Designing a nanobody against a CARDB domain-containing protein

The target was a CARDB domain-containing protein from an uncultured Lamprocystis species, and the sequence used may be a single domain of it. The site was a surface of beta strands and neighbouring loops, and the binder was a 113-residue nanobody. The structures and binding effects described here, however plausible, were all computed and never measured.

Target sequence: MDVVRHGHWWRILPTAKSEKNLSHPNLPGFGVTAIDLTPNRPTAGGTFSAAVTVKNRGTAPGDAGTLALWVDQPGVPACGTAGDAAVAVGTLANGASRTLTFDGLPAGAAGAKLLRAFVDYTCVNTEAYDANNQRVKPYTVVP

Starting nanobody: DVQLVESGGGLVQPGGSLRLSCAASESISSFEYTAWYRQGPGEQRELVAVILNSGDTDYADSVKGRFTISRDNAKNMVYLLMSNLRPEDTAVYYCNRDDLEPWGQGTQVTVSS

Predicted complex (target, then binder):
């Protein structure tokens, strides 16, 4: 149990998340750490690209499976729900990152959109508690 | 660094209402967006609502029709009005701009009968 005197005390919980020192020996922990769109404001009816960075924050290497992407997904998809696109991520060493690019994504109609990325979307891995497998990127499609 | 400070959380019965506040240390009119997120027990952090620079808003399906995001540019405040609260809305709520660190401490909302 690790005791920390600054603003995040949850690190003293050996099975809980939050604080800075939770340790899950020999487990991977995959998360989406960045999403960058090109262009940042796609034109309606056009296409765009998304660069999605995934990271293994766990203490063991592992196969991060498949990264799924939805161009506009306001709900939380369950494991195995098919995205608008998917790419294999493959094995990541502990602490490693990899950026995967989705090209030719359809912008659709103008308006506010919620792009969602989901690493290991079939949920085949046992992961460290602090994994953040899904991430949402709000963006605007312009007329 | 822009600091965003959440407040207004608390304990409320099902069907109740709360208004969360997010105070920004810089002008919110310069952000591409400000969004509210929540993280429930044993869950991953999820987006709840967003207000874009244009003033356009969007919501997670789970809260549409019940939650309203708004802003006051003069006061550098973003709000989340939560109505008809349900036990599944129990979470720590965070506001964030442009998906940039740092994240604040959040504000706890507990909905229990």
């Amino acid at each position: 149990m690790d005791v920390v005197r600054h603003g995040h005390w949850w690190r003293i919980l050996p099975t809980a998340k939050s604080e800075k020192n939770l340790s899950h020996p020999n487990l991977p922990g995959f998360g989406v750490t960045a999403i960058d769109l090109t262009p940042n404001r796609p034109t309606a009816g056009g296409t765009f690209s998304a660069a999605v960075t995934v990271k293994n924050r766990g203490t063991a290497p592992g196969d991060a499976g498949t990264l799924a992407l939805w161009v506009d997904q306001p709900g939380v998809p369950a494991c195995g729900t098919a995205g608008d696109a998917a790419v294999a991520v493959g094995t990541l060493a502990n602490g490693a990152s990899r950026t995967l690019t989705f090209d030719g994504l359809p912008a659709g109609a103008a308006g506010a959109k919620l792009l969602r990325a989901f690493v290991d979307y079939t949920c085949v891995n046992t992961e460290a508690y602090d994994a953040n497998n899904q991430r949402v990127k709000p963006y605007t499609v312009v007329p | 660094d822009v600091q965003l400070v959440e407040s207004g959380g608390g304990l409320v019965q099902p069907g109740g209402s709360l208004r969360l506040s997010c105070a920004a240390s810089e002008s919110i009119s310069s952000f591409e967006y400000t969004a509210w997120y929540r993280q429930g027990p044993g869950e991953q952090r999820e987006l709840v609502a967003v207000i874009l620079n244009s003033g356009d808003t969007d919501y997670a399906d789970s809260v549409k029709g019940r939650f309203t995001i708004s802003r006051d540019n003069a006061k550098n405040m973003v709000y989340l009005l939560m109505s008809n609260l349900r036990p599944e809305d129990t979470a720590v709520y965070y506001c964030n701009r442009d998906d940039l660190e740092p994240w604040g401490q959040g504000t706890q909302v507990t909905v229990s009968s």

Residues are numbered sequentially along each chain, not by an antibody scheme. In the starting model, the target's Pro138 lay against the binder's Tyr33 (CDR1), Val50 (CDR2) and Leu47 (framework), the last of which also met target Leu114 and Val136. Binder Glu32 and Asp99 formed salt bridges with target Arg41 and Arg135, respectively, while framework Gln44 and Asp61 touched the target's loops. Each design was made from, and compared with, the best one so far, called the template.

Design 1. N53D and D56N, both in CDR2, sharply reduced predicted affinity. Neither binder residue had touched the target consistently, and the variant could not be placed on it with confidence. The pair moved a negative charge along the loop without altering the net charge, but the contacts did not explain the loss.

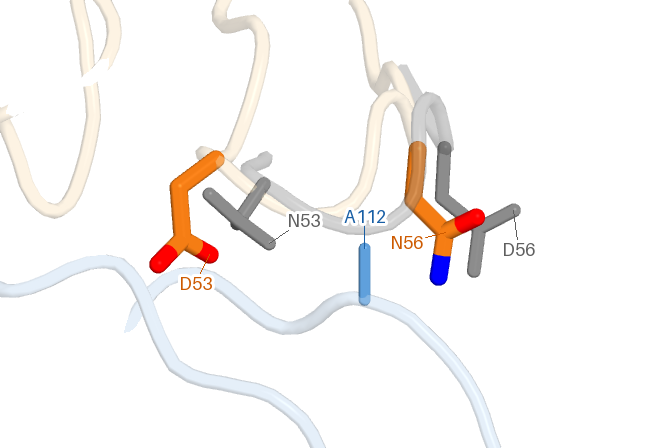
N53D and D56N near target Ala112, with old side chains in gray, new ones in orange and target residues in blue. These views use one predicted model apiece and draw its polar contacts as dashes; some don't hold up in repeat predictions, and the text doesn't count them.

Design 2. With Y33F in CDR1, the binder came out far behind in the prediction. Its Tyr33 had rested against target Pro138, a common pairing of aromatic ring and proline. Phenylalanine kept the ring and lost only the hydroxyl, yet no reliable binding arrangement emerged. The hydroxyl may have helped support this particular arrangement, although no hydrogen bond from it to the target was seen.

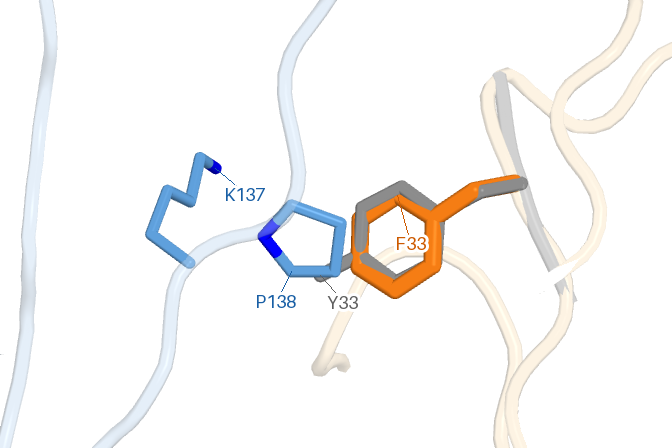
Y33F laid onto the template's pose, beside target Lys137 and Pro138.

Design 3. The CDR2 pair L52T and D58L underperformed badly in silico. Binder Leu52 had contacted target Ala112, while binder Asp58 lay against target Leu114 and near the like-charged Asp72. Removing that repulsion might look helpful, but the modelled complex became uncertain. The shorter, more polar threonine may have given up nonpolar contact, though the two effects could not be separated.

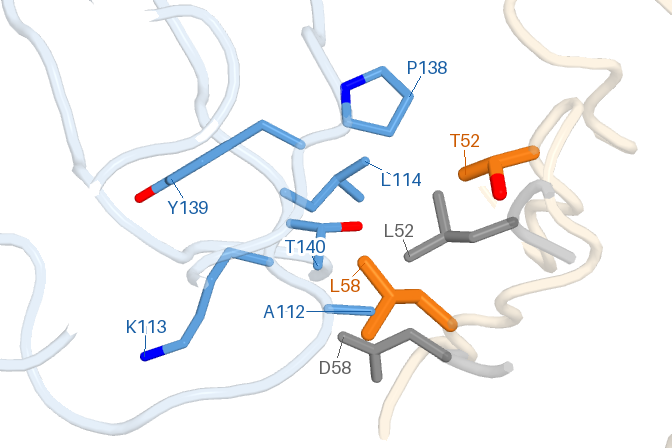
L52T and D58L with target Ala112, Leu114 and Pro138 to Thr140.

Design 4. V50I and T57W, again in CDR2, were expected to reduce affinity greatly. Binder Val50 had sat against target Pro138, and binder Thr57 only grazed target Ala112. Both replacements added bulk, and the variant found no dependable position. Crowding was a possible cause, at either residue.

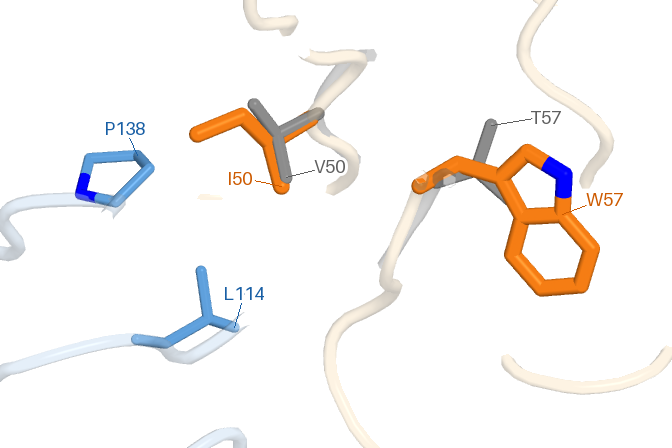
V50I and T57W laid onto the template's pose, with target Leu114 and Pro138.

Design 5. Combining Y33I in CDR1 with T57L in CDR2 lowered predicted affinity steeply. Isoleucine offered target Pro138 a branched side chain in place of a flat ring, while leucine enlarged a binder residue that had scarcely reached target Ala112. No trustworthy complex resulted, suggesting that hydrophobicity alone was not enough.

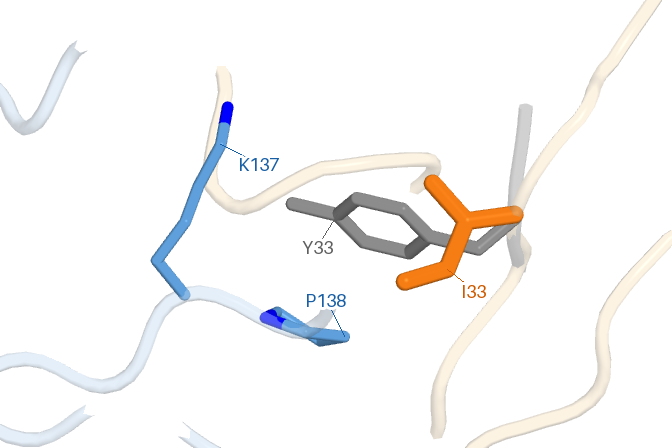
Y33I laid onto the template's pose, next to target Lys137 and Pro138.

Design 6. L52D in CDR2 and D99F in CDR3 left the binder far behind in the prediction. The first put a charge where leucine had met the methyl group of target Ala112, and the second removed the acidic partner of target Arg135. Either mismatch could have explained why the variant lacked a well-defined placement.

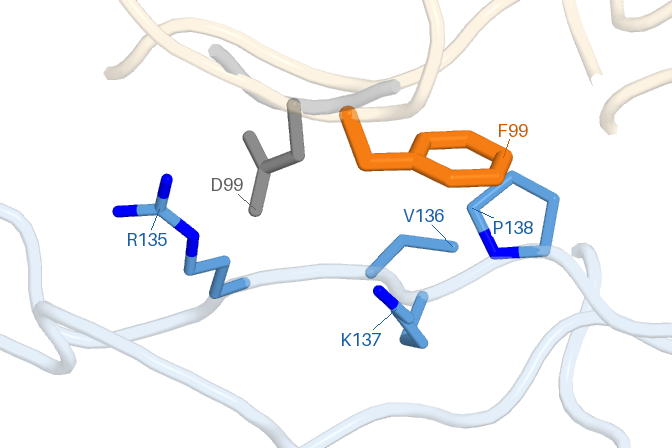
D99F laid onto the template's pose, with target Arg135 to Pro138.

Design 7. The variant carrying L52Y and Y59W, both in CDR2, underperformed by a wide margin in silico. Binder Leu52 had touched target Ala112, and binder Tyr59 had only brushed target Pro74 and Leu114. With both side chains enlarged, the binding arrangement was uncertain, so this was no clean test of an aromatic ring at position 52.

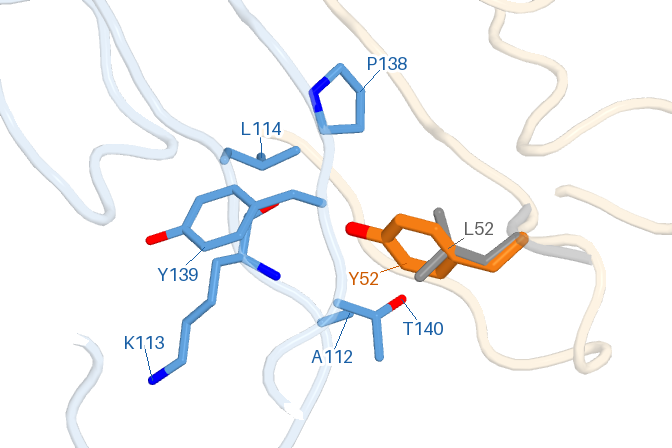
L52Y laid onto the template's pose, among target Ala112, Leu114, Pro138 and Thr140.

Design 8. Y59D alone decreased predicted affinity severely. The binder's tyrosine had made only marginal contact with target Pro74 and Leu114, so lost contacts hardly explained the absence of a convincing complex. The ring may have supported the nanobody's own structure, or the added charge may have been unwelcome beside binder Asp58.

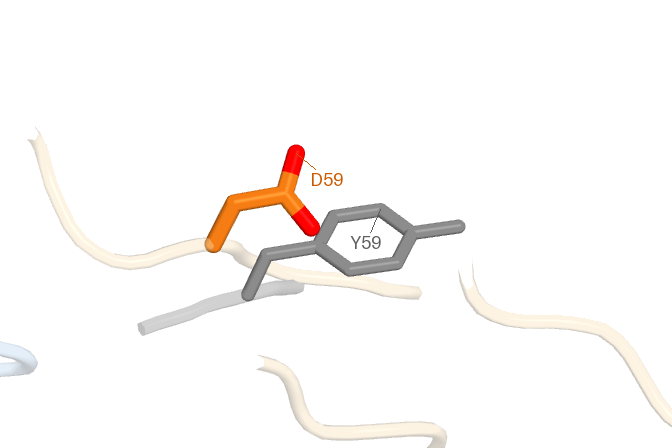
Y59D, with no target residue close enough to be drawn.

Design 9. L52M in CDR2 came out ahead in the prediction. Where the binder's leucine had reached only target Ala112, methionine kept that contact and extended to Pro138, Tyr139 and Thr140. Its longer, flexible, unbranched side chain probably covered this patch more fully. This design became the template.

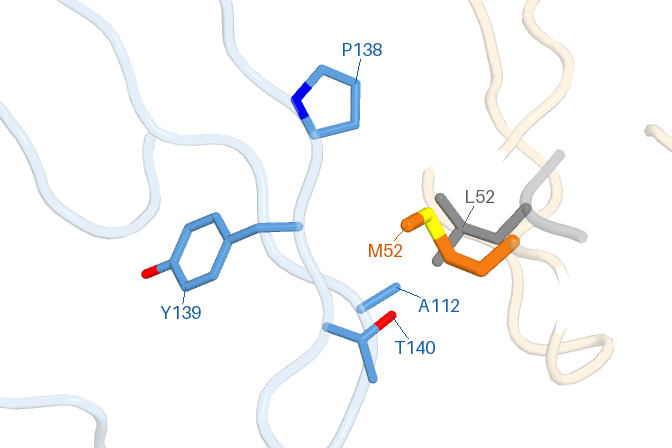
L52M against target Ala112, Pro138, Tyr139 and Thr140.

Design 10. D99E in CDR3 was expected to reduce affinity drastically. Binder Asp99 had formed the salt bridge with target Arg135, and glutamate kept the charge while adding one methylene. Even so, the variant could not be positioned reliably, which suggested that the reach of the acid mattered as well as its charge.

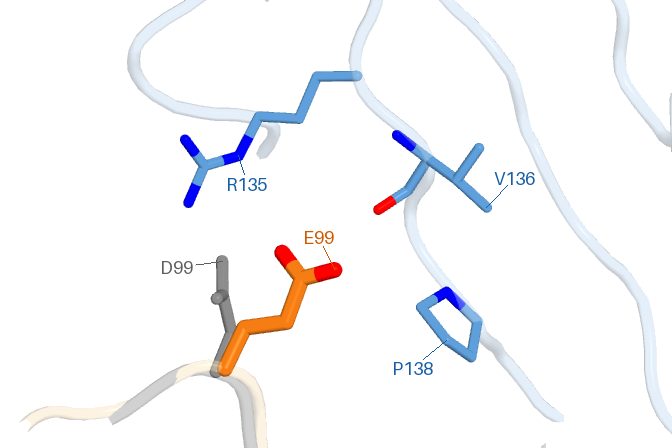
D99E laid onto the template's pose, near target Arg135, Val136 and Pro138.

Design 11. E32S and Y33F together in CDR1 left predicted affinity about unchanged. The binder adopted a different pose. Its Glu32 had paired with target Arg41, whereas Ser32 contacted target Ala112 and Thr140 and hydrogen-bonded to the latter. Binder Phe33 met target Tyr139 as well as Pro138. These contacts may have offset the lost salt bridge, and they showed that the tyrosine hydroxyl was not needed in every setting. Design 9 remained the template.

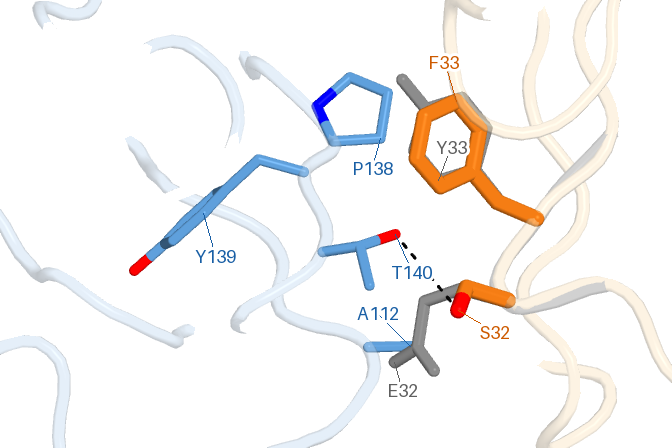
E32S and Y33F with target Ala112 and Pro138 to Thr140, the old binder laid onto the new pose.

Design 12. Pairing E32L with Y33F caused a large drop in predicted affinity, and no credible complex was found. This binder differed from design 11 only at position 32. A leucine side chain could offer neither glutamate's salt bridge to target Arg41 nor serine's hydrogen bond to target Thr140, so a polar contact there was probably valuable alongside Phe33.

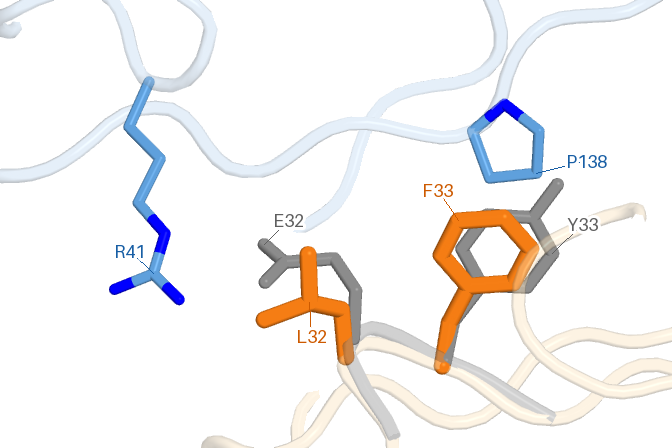
E32L and Y33F laid onto the template's pose, with target Arg41 and Pro138.

Design 13. With M52F and N53D in CDR2, the binder outperformed the template in silico. Its Phe52 covered the same target residues as methionine had, Ala112 and Pro138 to Thr140, now with a rigid ring. Binder Asp53 formed a salt bridge with target Arg41, where asparagine had made no lasting contact, and binder Asp58 gained contact with target Ala112. Neither mutation could be credited alone. N53D had also appeared in design 1, so its effect apparently depended on the residues around it. Both mutations were carried into the new template.

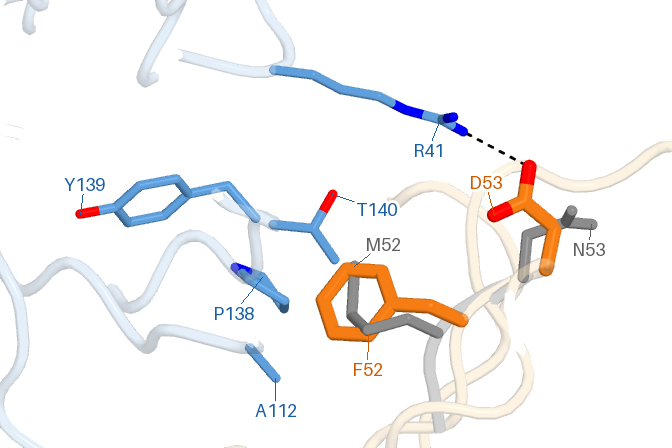
M52F and N53D with target Arg41, Ala112 and Pro138 to Thr140.

Design 14. Y33Q in CDR1 put the binder far behind in the prediction. A flexible polar amide replaced the ring that had lain against target Pro138, and the placement became unreliable. The proline probably needed a broad face to rest on, even with Phe52 of the binder also touching it.

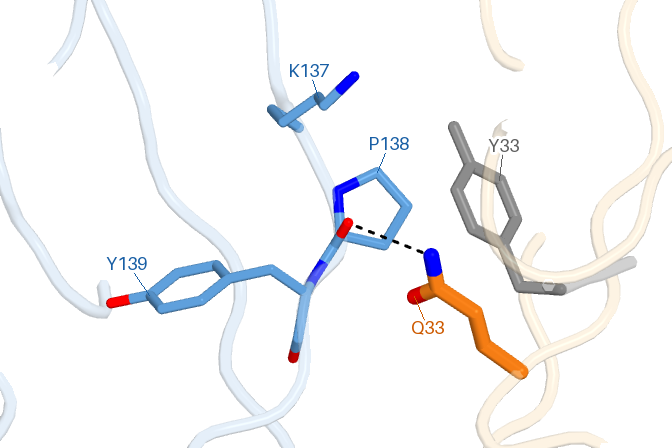
Y33Q beside target Lys137, Pro138 and Tyr139.

Design 15. Y33I with F52M decreased predicted affinity heavily. Both of the binder's rings against target Pro138 were removed, and no dependable arrangement remained. Methionine had served at position 52 in design 9, which made Ile33 the likelier cause, although this pair did not isolate it.

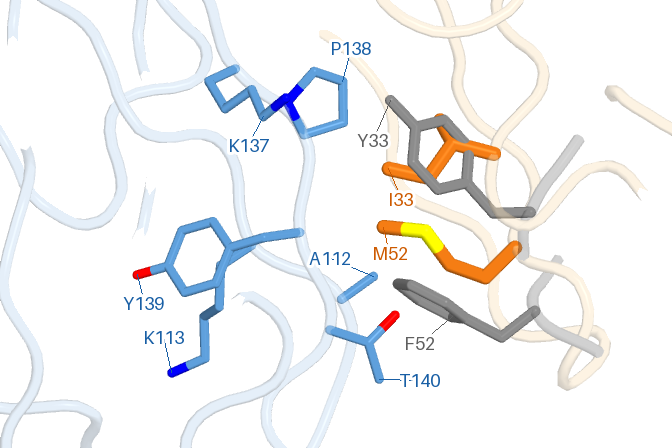
Y33I and F52M with target Ala112 and Lys137 to Thr140.

Design 16. D53Q and Y59G in CDR2 were expected to reduce affinity substantially. The pose shifted, neutral Gln53 of the binder lost the salt bridge to target Arg41, and binder Phe52 slipped off target Thr140. Binder Gly59, like the tyrosine, only skimmed target Pro74 and Leu114. The missing charge pair was a plausible cause, but glycine may also have loosened the binder's structure.

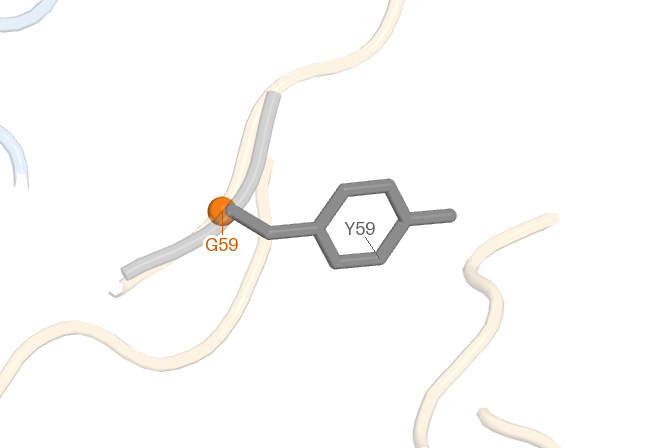
Y59G, shown without target residues because none is close enough.

Design 17. Y33E in CDR1 and D53E in CDR2 underperformed severely in silico. One set a charge where the binder's ring had met target Pro138, and the other lengthened the acid paired with target Arg41. The complex was no longer well defined, and either change could have been responsible.

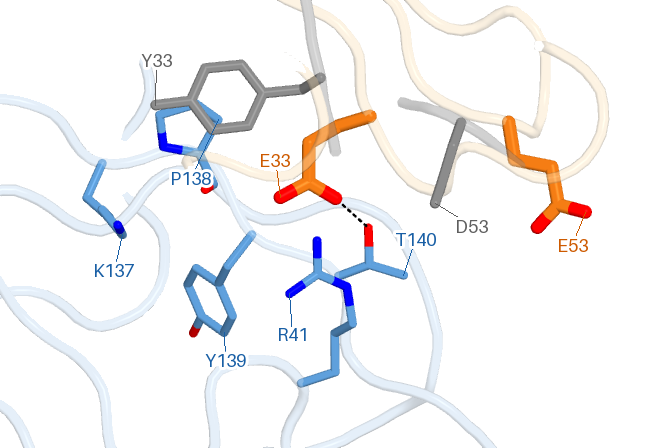
Y33E and D53E with target Arg41 and Lys137 to Thr140.

Design 18. For V50M with D53E, both in CDR2, predicted affinity decreased sharply. The binder's compact valine against target Pro138 and its short acid facing target Arg41 both grew longer, and no reliable placement was found. Each position may have had little room to spare, but neither change was tested alone.

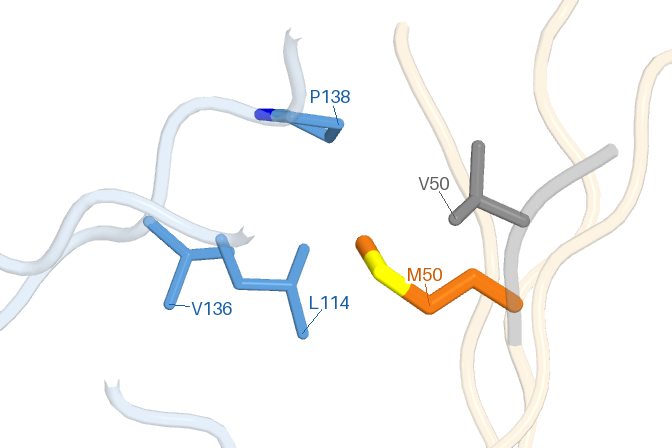
V50M near target Leu114, Val136 and Pro138.

The best binder overall was design 13, which differed from the start by L52F and N53D. It came out far ahead of the starting nanobody in the prediction, and its interface was modelled with confidence.

Final nanobody: DVQLVESGGGLVQPGGSLRLSCAASESISSFEYTAWYRQGPGEQRELVAVIFDSGDTDYADSVKGRFTISRDNAKNMVYLLMSNLRPEDTAVYYCNRDDLEPWGQGTQVTVSS

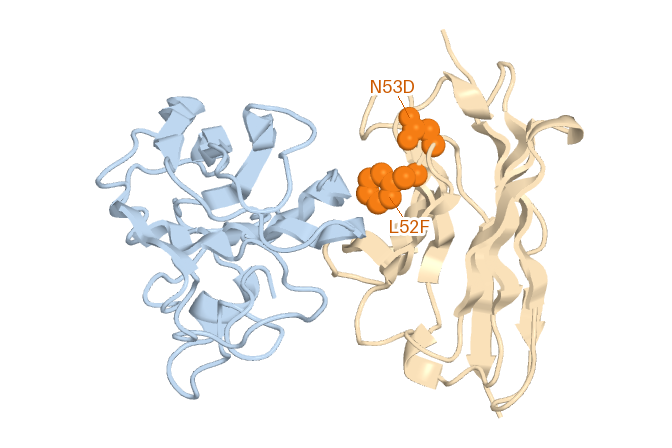
The whole final complex, with the target in pale blue, the binder in pale orange and the side chains that differ from the start as orange spheres.

The predictions favored a binder that surrounded target Pro138 with nonpolar surface: a ring at position 33, preferably tyrosine, together with Leu47 and a compact Val50. At binder position 52 they favored methionine or phenylalanine, large and nonpolar enough to span target Ala112 and Pro138 to Thr140. Around this core, they favored short acids, with binder Asp53 facing target Arg41 and binder Asp99 facing target Arg135. Framework Gln44 hydrogen-bonded to the backbone of target Ala131, and Asp61 to that of target Pro74, though neither binder residue was varied.

The predictions disfavored nonaromatic residues at binder position 33, glutamate at 99 and aspartate at 59. Less certainly, because the mutations came in pairs, they disfavored extra bulk at 50 or 57, glutamate or glutamine at 53, and small polar or charged residues at 52. They also favored leaving binder Tyr59 in place, since every design that replaced it fell far behind despite how little it touched the target.